Biochemist: The target is BolA-like protein, possibly a single domain of it, with this sequence: MSRIERIQEKLSVLKPHFQEIIDESYKHASHYDGIHSHIKIRIAAETLQGKSLIVSHRTINNLLADEFNSGLHALSIEVI
The starting design is a nanobody, numbered sequentially along the chain: EVQLVESGGGLVQAGGSLRLSCVASGIDIEDSLLAWYRQPPGNERDWVATILEDSTVYADSVKGRFTVSRDNAKNTLYLQMNSLEPEDTATYYCWDPFDGIWGQGTLVTVSS

The predicted pose of the binder on its target:
Amino acid sequence: MSRIERIQEKLSVLKPHFQEIIDESYKHASHYDGIHSHIKIRIAAETLQGKSLIVSHRTINNLLADEFNSGLHALSIEVI
Amino acid sequence: EVQLVESGGGLVQAGGSLRLSCVASGIDIEDSLLAWYRQPPGNERDWVATILEDSTVYADSVKGRFTVSRDNAKNTLYLQMNSLEPEDTATYYCWDPFDGIWGQGTLVTVSS
């Protein structure tokens, strides 16, 4: 499975009614990075409603820990 | 006040099985987002699995060998570990990210 597909699978535990996973790796053309090394996530889920940004970011970062171990260099999270 | 207490760790031979428990108070397991982590000796904590309602996601290293379940009447989260390998040796923690609460951990040692 691709990194995008793995992220989609892991985020599904939050039951989002909206999610968008954006590859931003092209913004780092001066680096020899792997595919999908820089990702932005936009997500809306009832499970995250009313949570602080710190809690929401912690939850998502923890779900994606395996990706940081396998070539994800940067992750940006927008909770809608 | 939220508390999480892990138990069920011990010494087991490679290829064996073990079930860990995490008893919760101050939250209802049925509606909570909870995770299992493990800390191998001398290493950082690694994510193992996360459960919310009927959905569970697993780390690649444990997928197909470990299963998360719960008993809502006992307010207890379980980690069933099968086909254990020496690299599964770690202190296992349950984690409540929304409240920022860790359990105290239970040690699992897998011998070859």
Structures and binding changes alike are computed by a model that scores predicted interfaces; nothing here is measured. Ser55Asp, in CDR2: good idea or bad idea for binding?

Structural biologist: Bad idea; predicted binding drops sharply, and the parent stays as it was. In the parent, the binder's Ser55 packs against the target's Val13, on a helix. With Asp55 the model finds no binding arrangement it can trust, so there are no new contacts to compare. The mutation brings a negative charge to a spot beside an aliphatic side chain, but the contacts don't establish that as the cause.

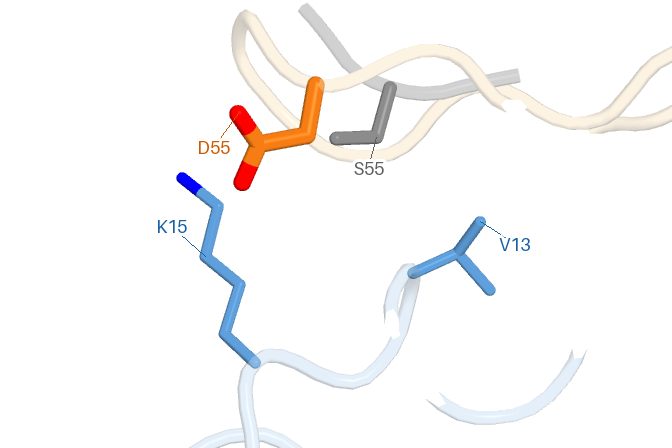
Close-up of Ser55Asp, with the old side chain in gray, the new one in orange and the target's Val13 and Lys15 in blue. Only one of the repeated predictions is pictured each time, with dashes for its possible hydrogen bonds; the description keeps to bonds found in a majority of the models.

Biochemist: In a hypothetical where the parent acquires Val57Gln, also in CDR2, which direction would binding move?

Structural biologist: Downward, most likely, and by a large margin in the prediction. The parent is unchanged. Val57 of the binder packs on the target's Lys10 and Val13, giving one aliphatic side chain another to rest against. Once it is glutamine, the model no longer settles on a reliable placement. My inference is that a polar amide suits Val13 less well than valine does.

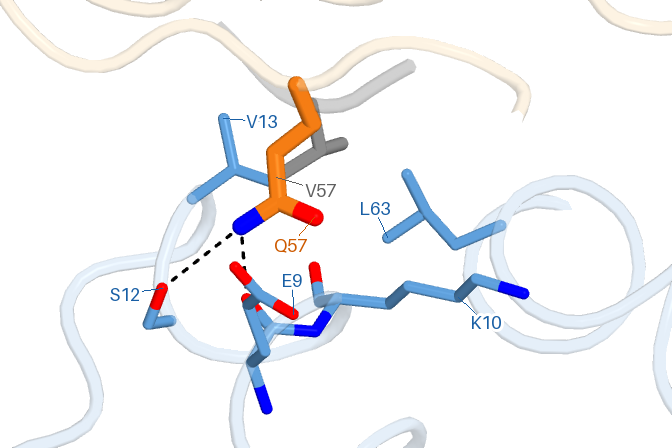
Close-up of Val57Gln with the target's Glu9, Lys10, Ser12, Val13 and Leu63.

Biochemist: How would you characterise the impact of Gly100Asn, in CDR3, on the bound state?

Structural biologist: The bound state is stabilised, according to the prediction, and this design becomes the new parent. Gly100 has no side chain and makes only marginal contact with the target's Arg58. Asn100 packs against that arginine. Elsewhere, the binder's Leu33 trades its packing on the target's Thr59 for packing on Leu14. A plausible reason for the gain is simply that asparagine supplies a small polar side chain where there was none.

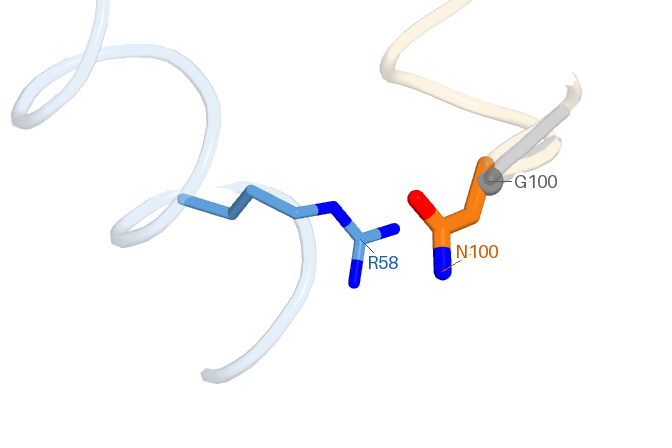
Close-up of Gly100Asn with the target's Arg58.

Biochemist: With Asn100 in the parent, does Pro97Val do anything to binding at all? It is in CDR3 too.

Structural biologist: Yes, it is predicted to strengthen it, so Val97 joins Asn100 in the parent. Pro97 already makes a backbone H-bond to the target's Arg58. Val97 keeps that bond and adds side-chain packing on Arg58 and Asn62. Around it, the binder's Trp47 gains packing on Ala65, Thr50 gains an H-bond to Asn62, and the backbone of Phe98 gains an H-bond to Arg58. Some packing is lost: Leu33 on Leu14, Tyr37 on Asn62 and Phe98 on Leu48. The likely benefit is the aliphatic contact that valine adds without giving up the backbone bond.

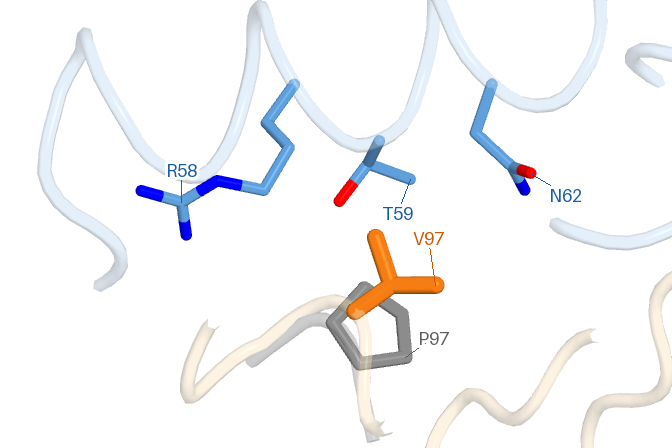
Close-up of Pro97Val with the target's Arg58, Thr59 and Asn62.

Biochemist: Next door in CDR3, does Phe98Leu weaken binding?

Structural biologist: Yes, it does in the prediction, and the parent keeps Phe98. That phenylalanine packs on the target's Lys51 and Val55, and its backbone H-bonds to Arg58. Leu98 retains the backbone bond but packs on Thr47 instead. The neighbouring Val97 also moves its packing from Arg58 to Thr59. I infer that leucine, smaller and not aromatic, fills this site less well.

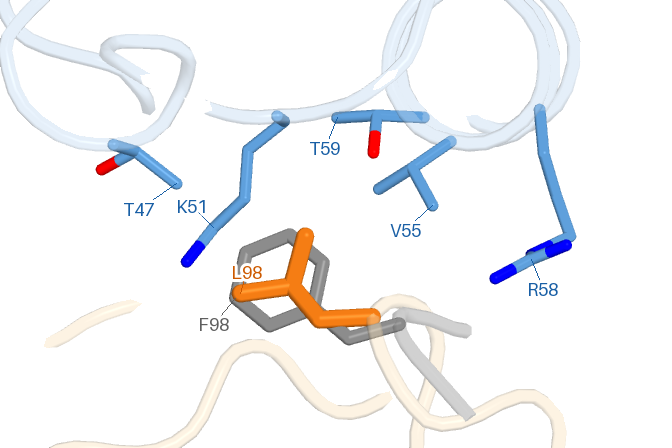
Close-up of Phe98Leu with the target's Thr47, Lys51, Val55, Arg58 and Thr59.

Biochemist: Phe98Gly: good idea or bad idea for binding?

Structural biologist: Bad idea; binding is predicted to drop, and the parent stands. Gly98 still makes the backbone H-bond to the target's Arg58, but the packing on Lys51 and Val55 disappears with the side chain. The whole binder also shifts. Its Tyr37 exchanges an H-bond to Asn62 for one to Asp66, and Trp47 loses its packing on Ala65 and Asp66, while Leu33 picks up Leu63. The backbone bond alone apparently can't replace what the aromatic ring provides.

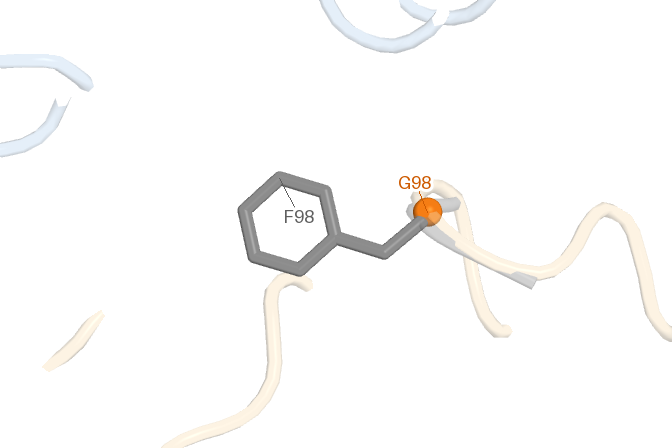
Close-up of Phe98Gly, the old binder laid onto the new pose, with no target residue close enough to be drawn.

Biochemist: In a hypothetical where the parent acquires Val97Leu, which direction would binding move?

Structural biologist: Downward, most likely, so Val97 stays in the parent. Leu97 keeps the backbone H-bond to the target's Arg58 and the packing on Asn62, but no longer packs on Arg58. The backbone H-bond from the binder's Phe98 to Arg58 is lost as well, although Leu33 gains packing on Thr59. Leucine is just as greasy as valine, so I would suspect its size and shape rather than its polarity.

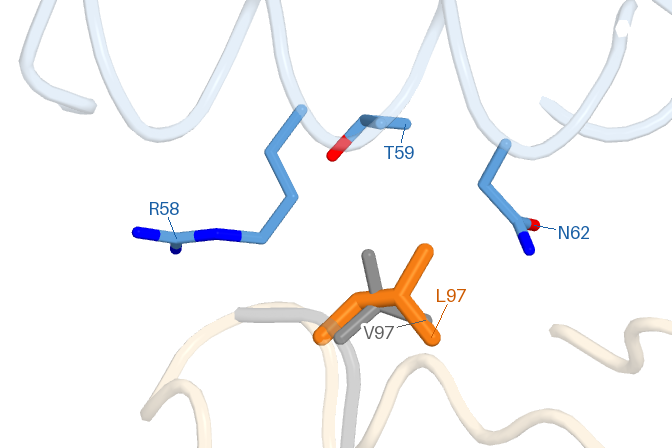
Close-up of Val97Leu with the target's Arg58, Thr59 and Asn62.

Biochemist: How would you characterise the impact of Leu33Phe, in CDR1, on the bound state?

Structural biologist: The bound state is destabilised in the prediction, and the parent keeps Leu33. That is surprising from the contacts alone. Leu33 only grazes the target's Leu14, Thr59 and Asn62, whereas Phe33 packs firmly on Leu14, Thr59 and Leu63. The one listed loss is a salt bridge between the binder's Asp54 and the target's Lys15. The contacts don't settle why the larger ring does worse.

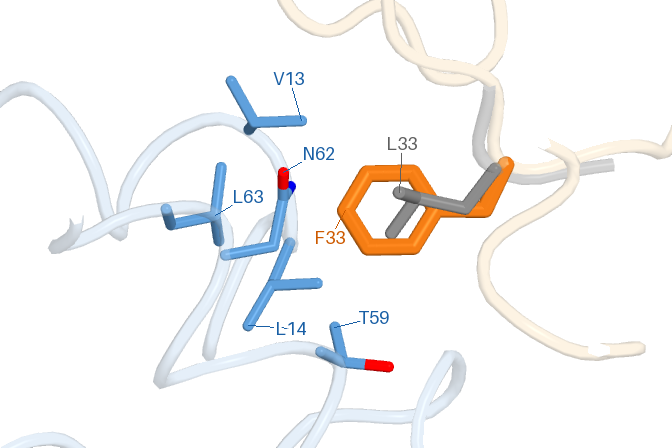
Close-up of Leu33Phe with the target's Val13, Leu14, Thr59, Asn62 and Leu63.

Biochemist: Does Asn100Phe do anything to binding at all?

Structural biologist: Yes, it is predicted to weaken it severely, and the parent keeps Asn100. The asparagine packs on the target's Arg58; Phe100 packs on Asn62 instead, and the binder shifts. Tyr37 loses its H-bond to Asn62 and Trp47 its packing on Ala65 and Asp66, with only new packing of Thr50 on Val13 in return. Phenylalanine is probably too bulky to sit here without disturbing the rest of the interface.

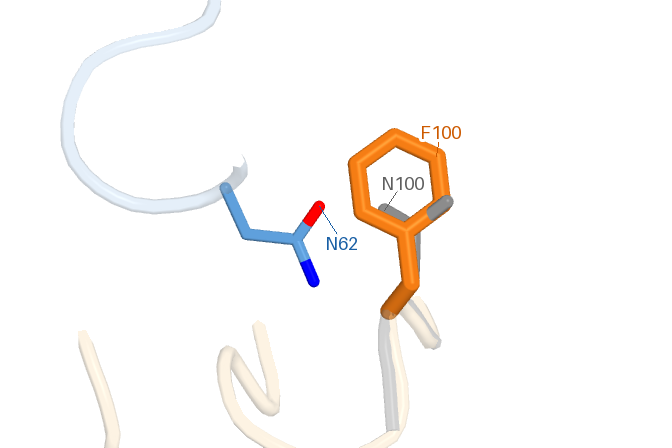
Close-up of Asn100Phe, the old binder laid onto the new pose, with the target's Asn62.

Biochemist: Take two mutations together, Thr50Trp in CDR2 and Phe98Asn in CDR3. Does the pair weaken binding?

Structural biologist: Yes, it does, and by a lot in the prediction; the parent carries neither. In the parent, Thr50 H-bonds to the target's Asn62 and packs on Leu63, while Phe98 packs on Lys51 and Val55 and bonds to Arg58 through its backbone. With both replaced, the model has no dependable pose to offer. One change puts a large ring in place of a small side chain, and the other puts a small polar group in place of a ring. Nothing here separates their effects.

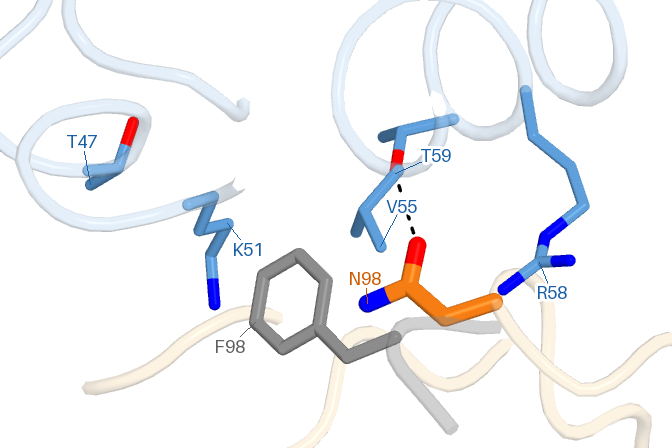
Close-up of Phe98Asn with the target's Thr47, Lys51, Val55, Arg58 and Thr59.

Biochemist: Asn100Ser: good idea or bad idea for binding?

Structural biologist: Neither, really. Predicted binding holds steady, and the parent keeps Asn100. Ser100 still packs on the target's Arg58, and no other contact changes. Serine and asparagine are both small and polar, which probably explains why the model treats them alike.

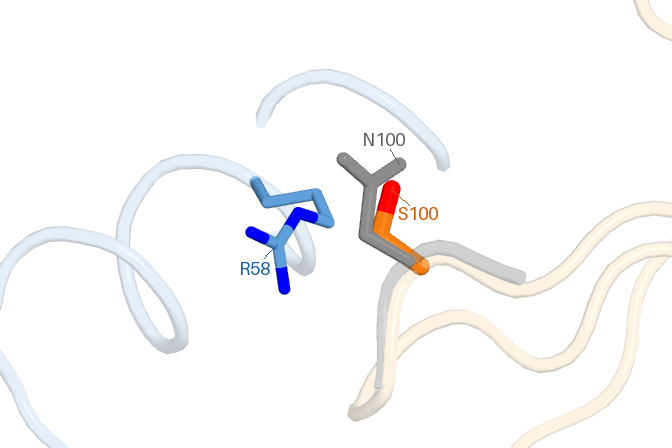
Close-up of Asn100Ser with the target's Arg58.

Biochemist: Back in CDR2, in a hypothetical where the parent acquires Ser55Ala, which direction would binding move?

Structural biologist: Probably nowhere; the prediction stays flat, and Ser55 remains in the parent. Ala55 packs on the target's Val13 just as the serine does. The salt bridge between the binder's Asp54 and the target's Lys15 goes missing, yet with no visible penalty. I infer that serine's hydroxyl adds little here.

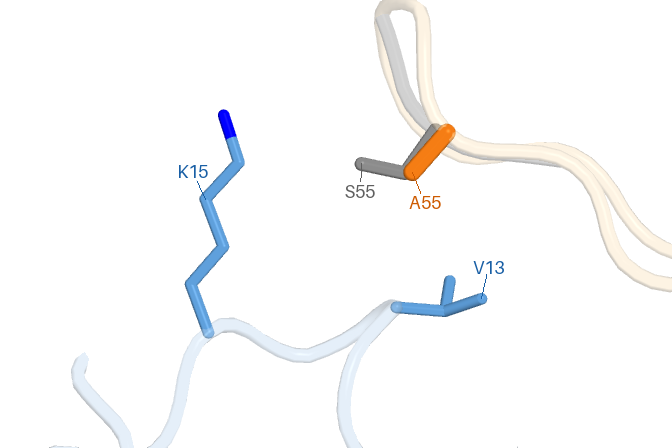
Close-up of Ser55Ala with the target's Val13 and Lys15.

Biochemist: How would you characterise the impact of Asn100Tyr on the bound state?

Structural biologist: The bound state is strongly destabilised in the prediction, so the parent is unchanged. Tyr100 holds no lasting contact with the target, and the packing on Arg58 is gone. Val97 moves from Arg58 to Thr59, and Trp47 loses Ala65, though Val57 gains packing on Glu9. As with phenylalanine, the likely problem is bulk, and tyrosine's hydroxyl doesn't rescue it.

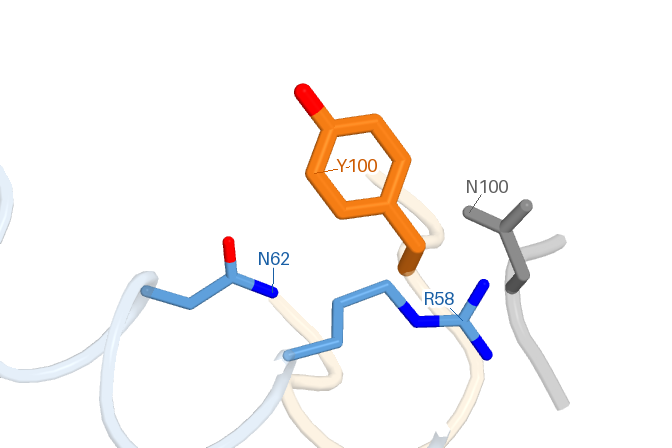
Close-up of Asn100Tyr with the target's Arg58 and Asn62.

Biochemist: Another pair in CDR3: Val97Ile with Phe98Trp. Does it do anything to binding at all?

Structural biologist: Not really; it is predicted to be neutral, and the parent keeps Val97 and Phe98. Ile97 preserves everything Val97 does: the backbone H-bond to the target's Arg58 and the packing on Arg58 and Asn62. Trp98 still packs on Lys51 and Val55 and gains an H-bond to Thr59, but loses the backbone bond to Arg58. Leu33 gains Thr59, while Leu52 loses Leu14 and Asp54 loses its salt bridge with Lys15. Gains and losses may offset each other, but the pair can't tell us what each mutation contributes.

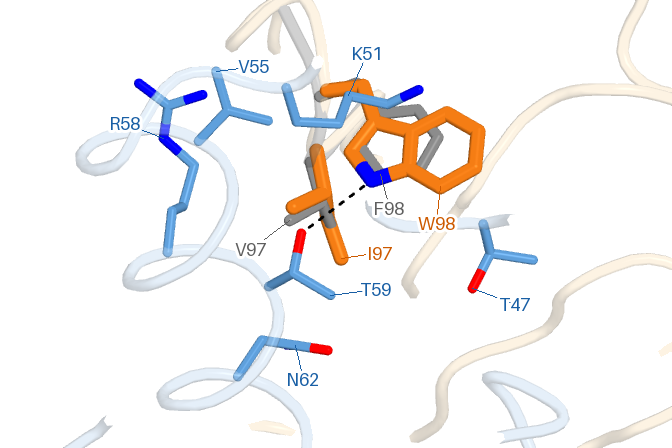
Close-up of Phe98Trp and Val97Ile with the target's Thr47, Lys51, Val55, Arg58, Thr59 and Asn62.

Biochemist: Does Phe98Arg weaken binding?

Structural biologist: Yes, it does, heavily in the prediction, and Phe98 stays in the parent. Arg98 keeps the backbone H-bond to the target's Arg58 and packs on Thr59, but its positive charge lies close to that of Lys51. The binder shifts: Tyr37 loses its H-bond to Asn62, Trp47 loses Ala65 and Asp66, and the backbone of Val97 gains a bond to Asn62. Charge repulsion, together with the missing aromatic packing, is a reasonable inference.

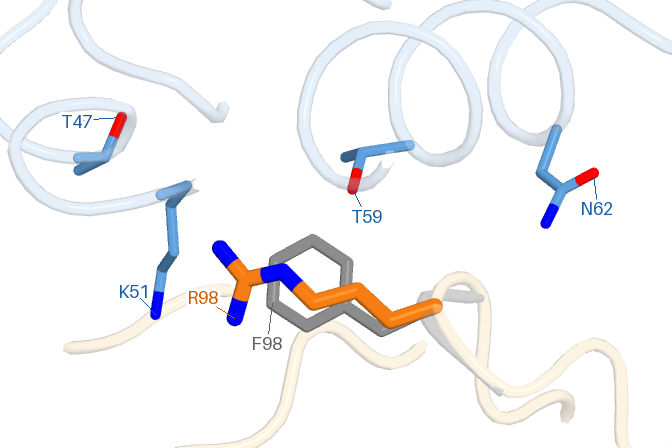
Close-up of Phe98Arg, the old binder laid onto the new pose, with the target's Thr47, Lys51, Thr59 and Asn62.

Biochemist: Ser55Asp combined with Phe98Trp: good idea or bad idea for binding?

Structural biologist: Good idea; predicted affinity rises, and this design becomes the new parent. Asp55 keeps the packing on the target's Val13 and forms a salt bridge with Lys15, a natural match of opposite charges. Trp98 keeps the packing on Lys51 and Val55 and the backbone H-bond to Arg58, and adds an H-bond to Thr59. Leu52 loses Leu14, and Asp54 gives up its own salt bridge with Lys15. Credit belongs to the pair: Asp55 alone failed in the original parent, which lacked Val97 and Asn100, and Trp98 was never tried alone.

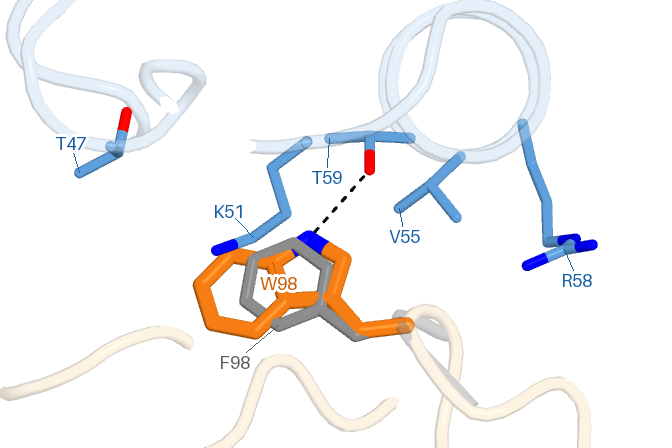
Close-up of Phe98Trp with the target's Thr47, Lys51, Val55, Arg58 and Thr59.

Biochemist: Which design is the overall best, then?

Structural biologist: That last one. It carries Ser55Asp, Pro97Val, Phe98Trp and Gly100Asn, and is predicted to bind far better than the starting design: EVQLVESGGGLVQAGGSLRLSCVASGIDIEDSLLAWYRQPPGNERDWVATILEDDTVYADSVKGRFTVSRDNAKNTLYLQMNSLEPEDTATYYCWDVWDNIWGQGTLVTVSS

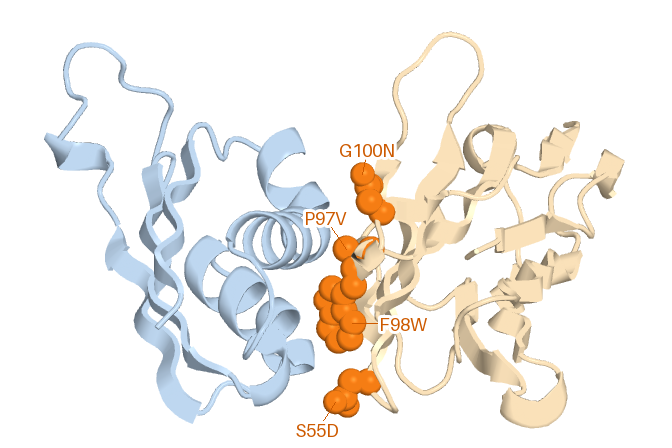
The whole final complex, with the target in pale blue, the binder in pale orange and the side chains that differ from the start as orange spheres.

Biochemist: So what does this target want from a binder?

Structural biologist: The predictions favor a CDR3 that covers the helix around the target's Arg58 and reaches Lys51. Position 98 needs a large aromatic: phenylalanine works, and tryptophan holds up in both pairs tested. Leucine, glycine and arginine all lose there. Position 97 favors a compact branched aliphatic, with valine ahead of proline and leucine; isoleucine looks tolerable, though only tested in a pair. Position 100 wants something small and polar, asparagine or serine, and large aromatics should be avoided.

In CDR2, keep valine at 57 to face Lys10 and Val13; glutamine fares badly. Position 55 accepts serine or alanine equally, while aspartate can reach Lys15 but is favored only alongside Trp98 in the improved parent. Keep Thr50 for its contacts with Asn62 and Leu63, remembering that its tryptophan replacement was never isolated. In CDR1, leucine at 33 is favored over phenylalanine, even though the latter makes more contacts. Finally, preserve Tyr37 and Trp47 in the framework: neither was mutated, but their contacts with Asn62, Ala65 and Asp66 are disrupted in several of the weaker designs.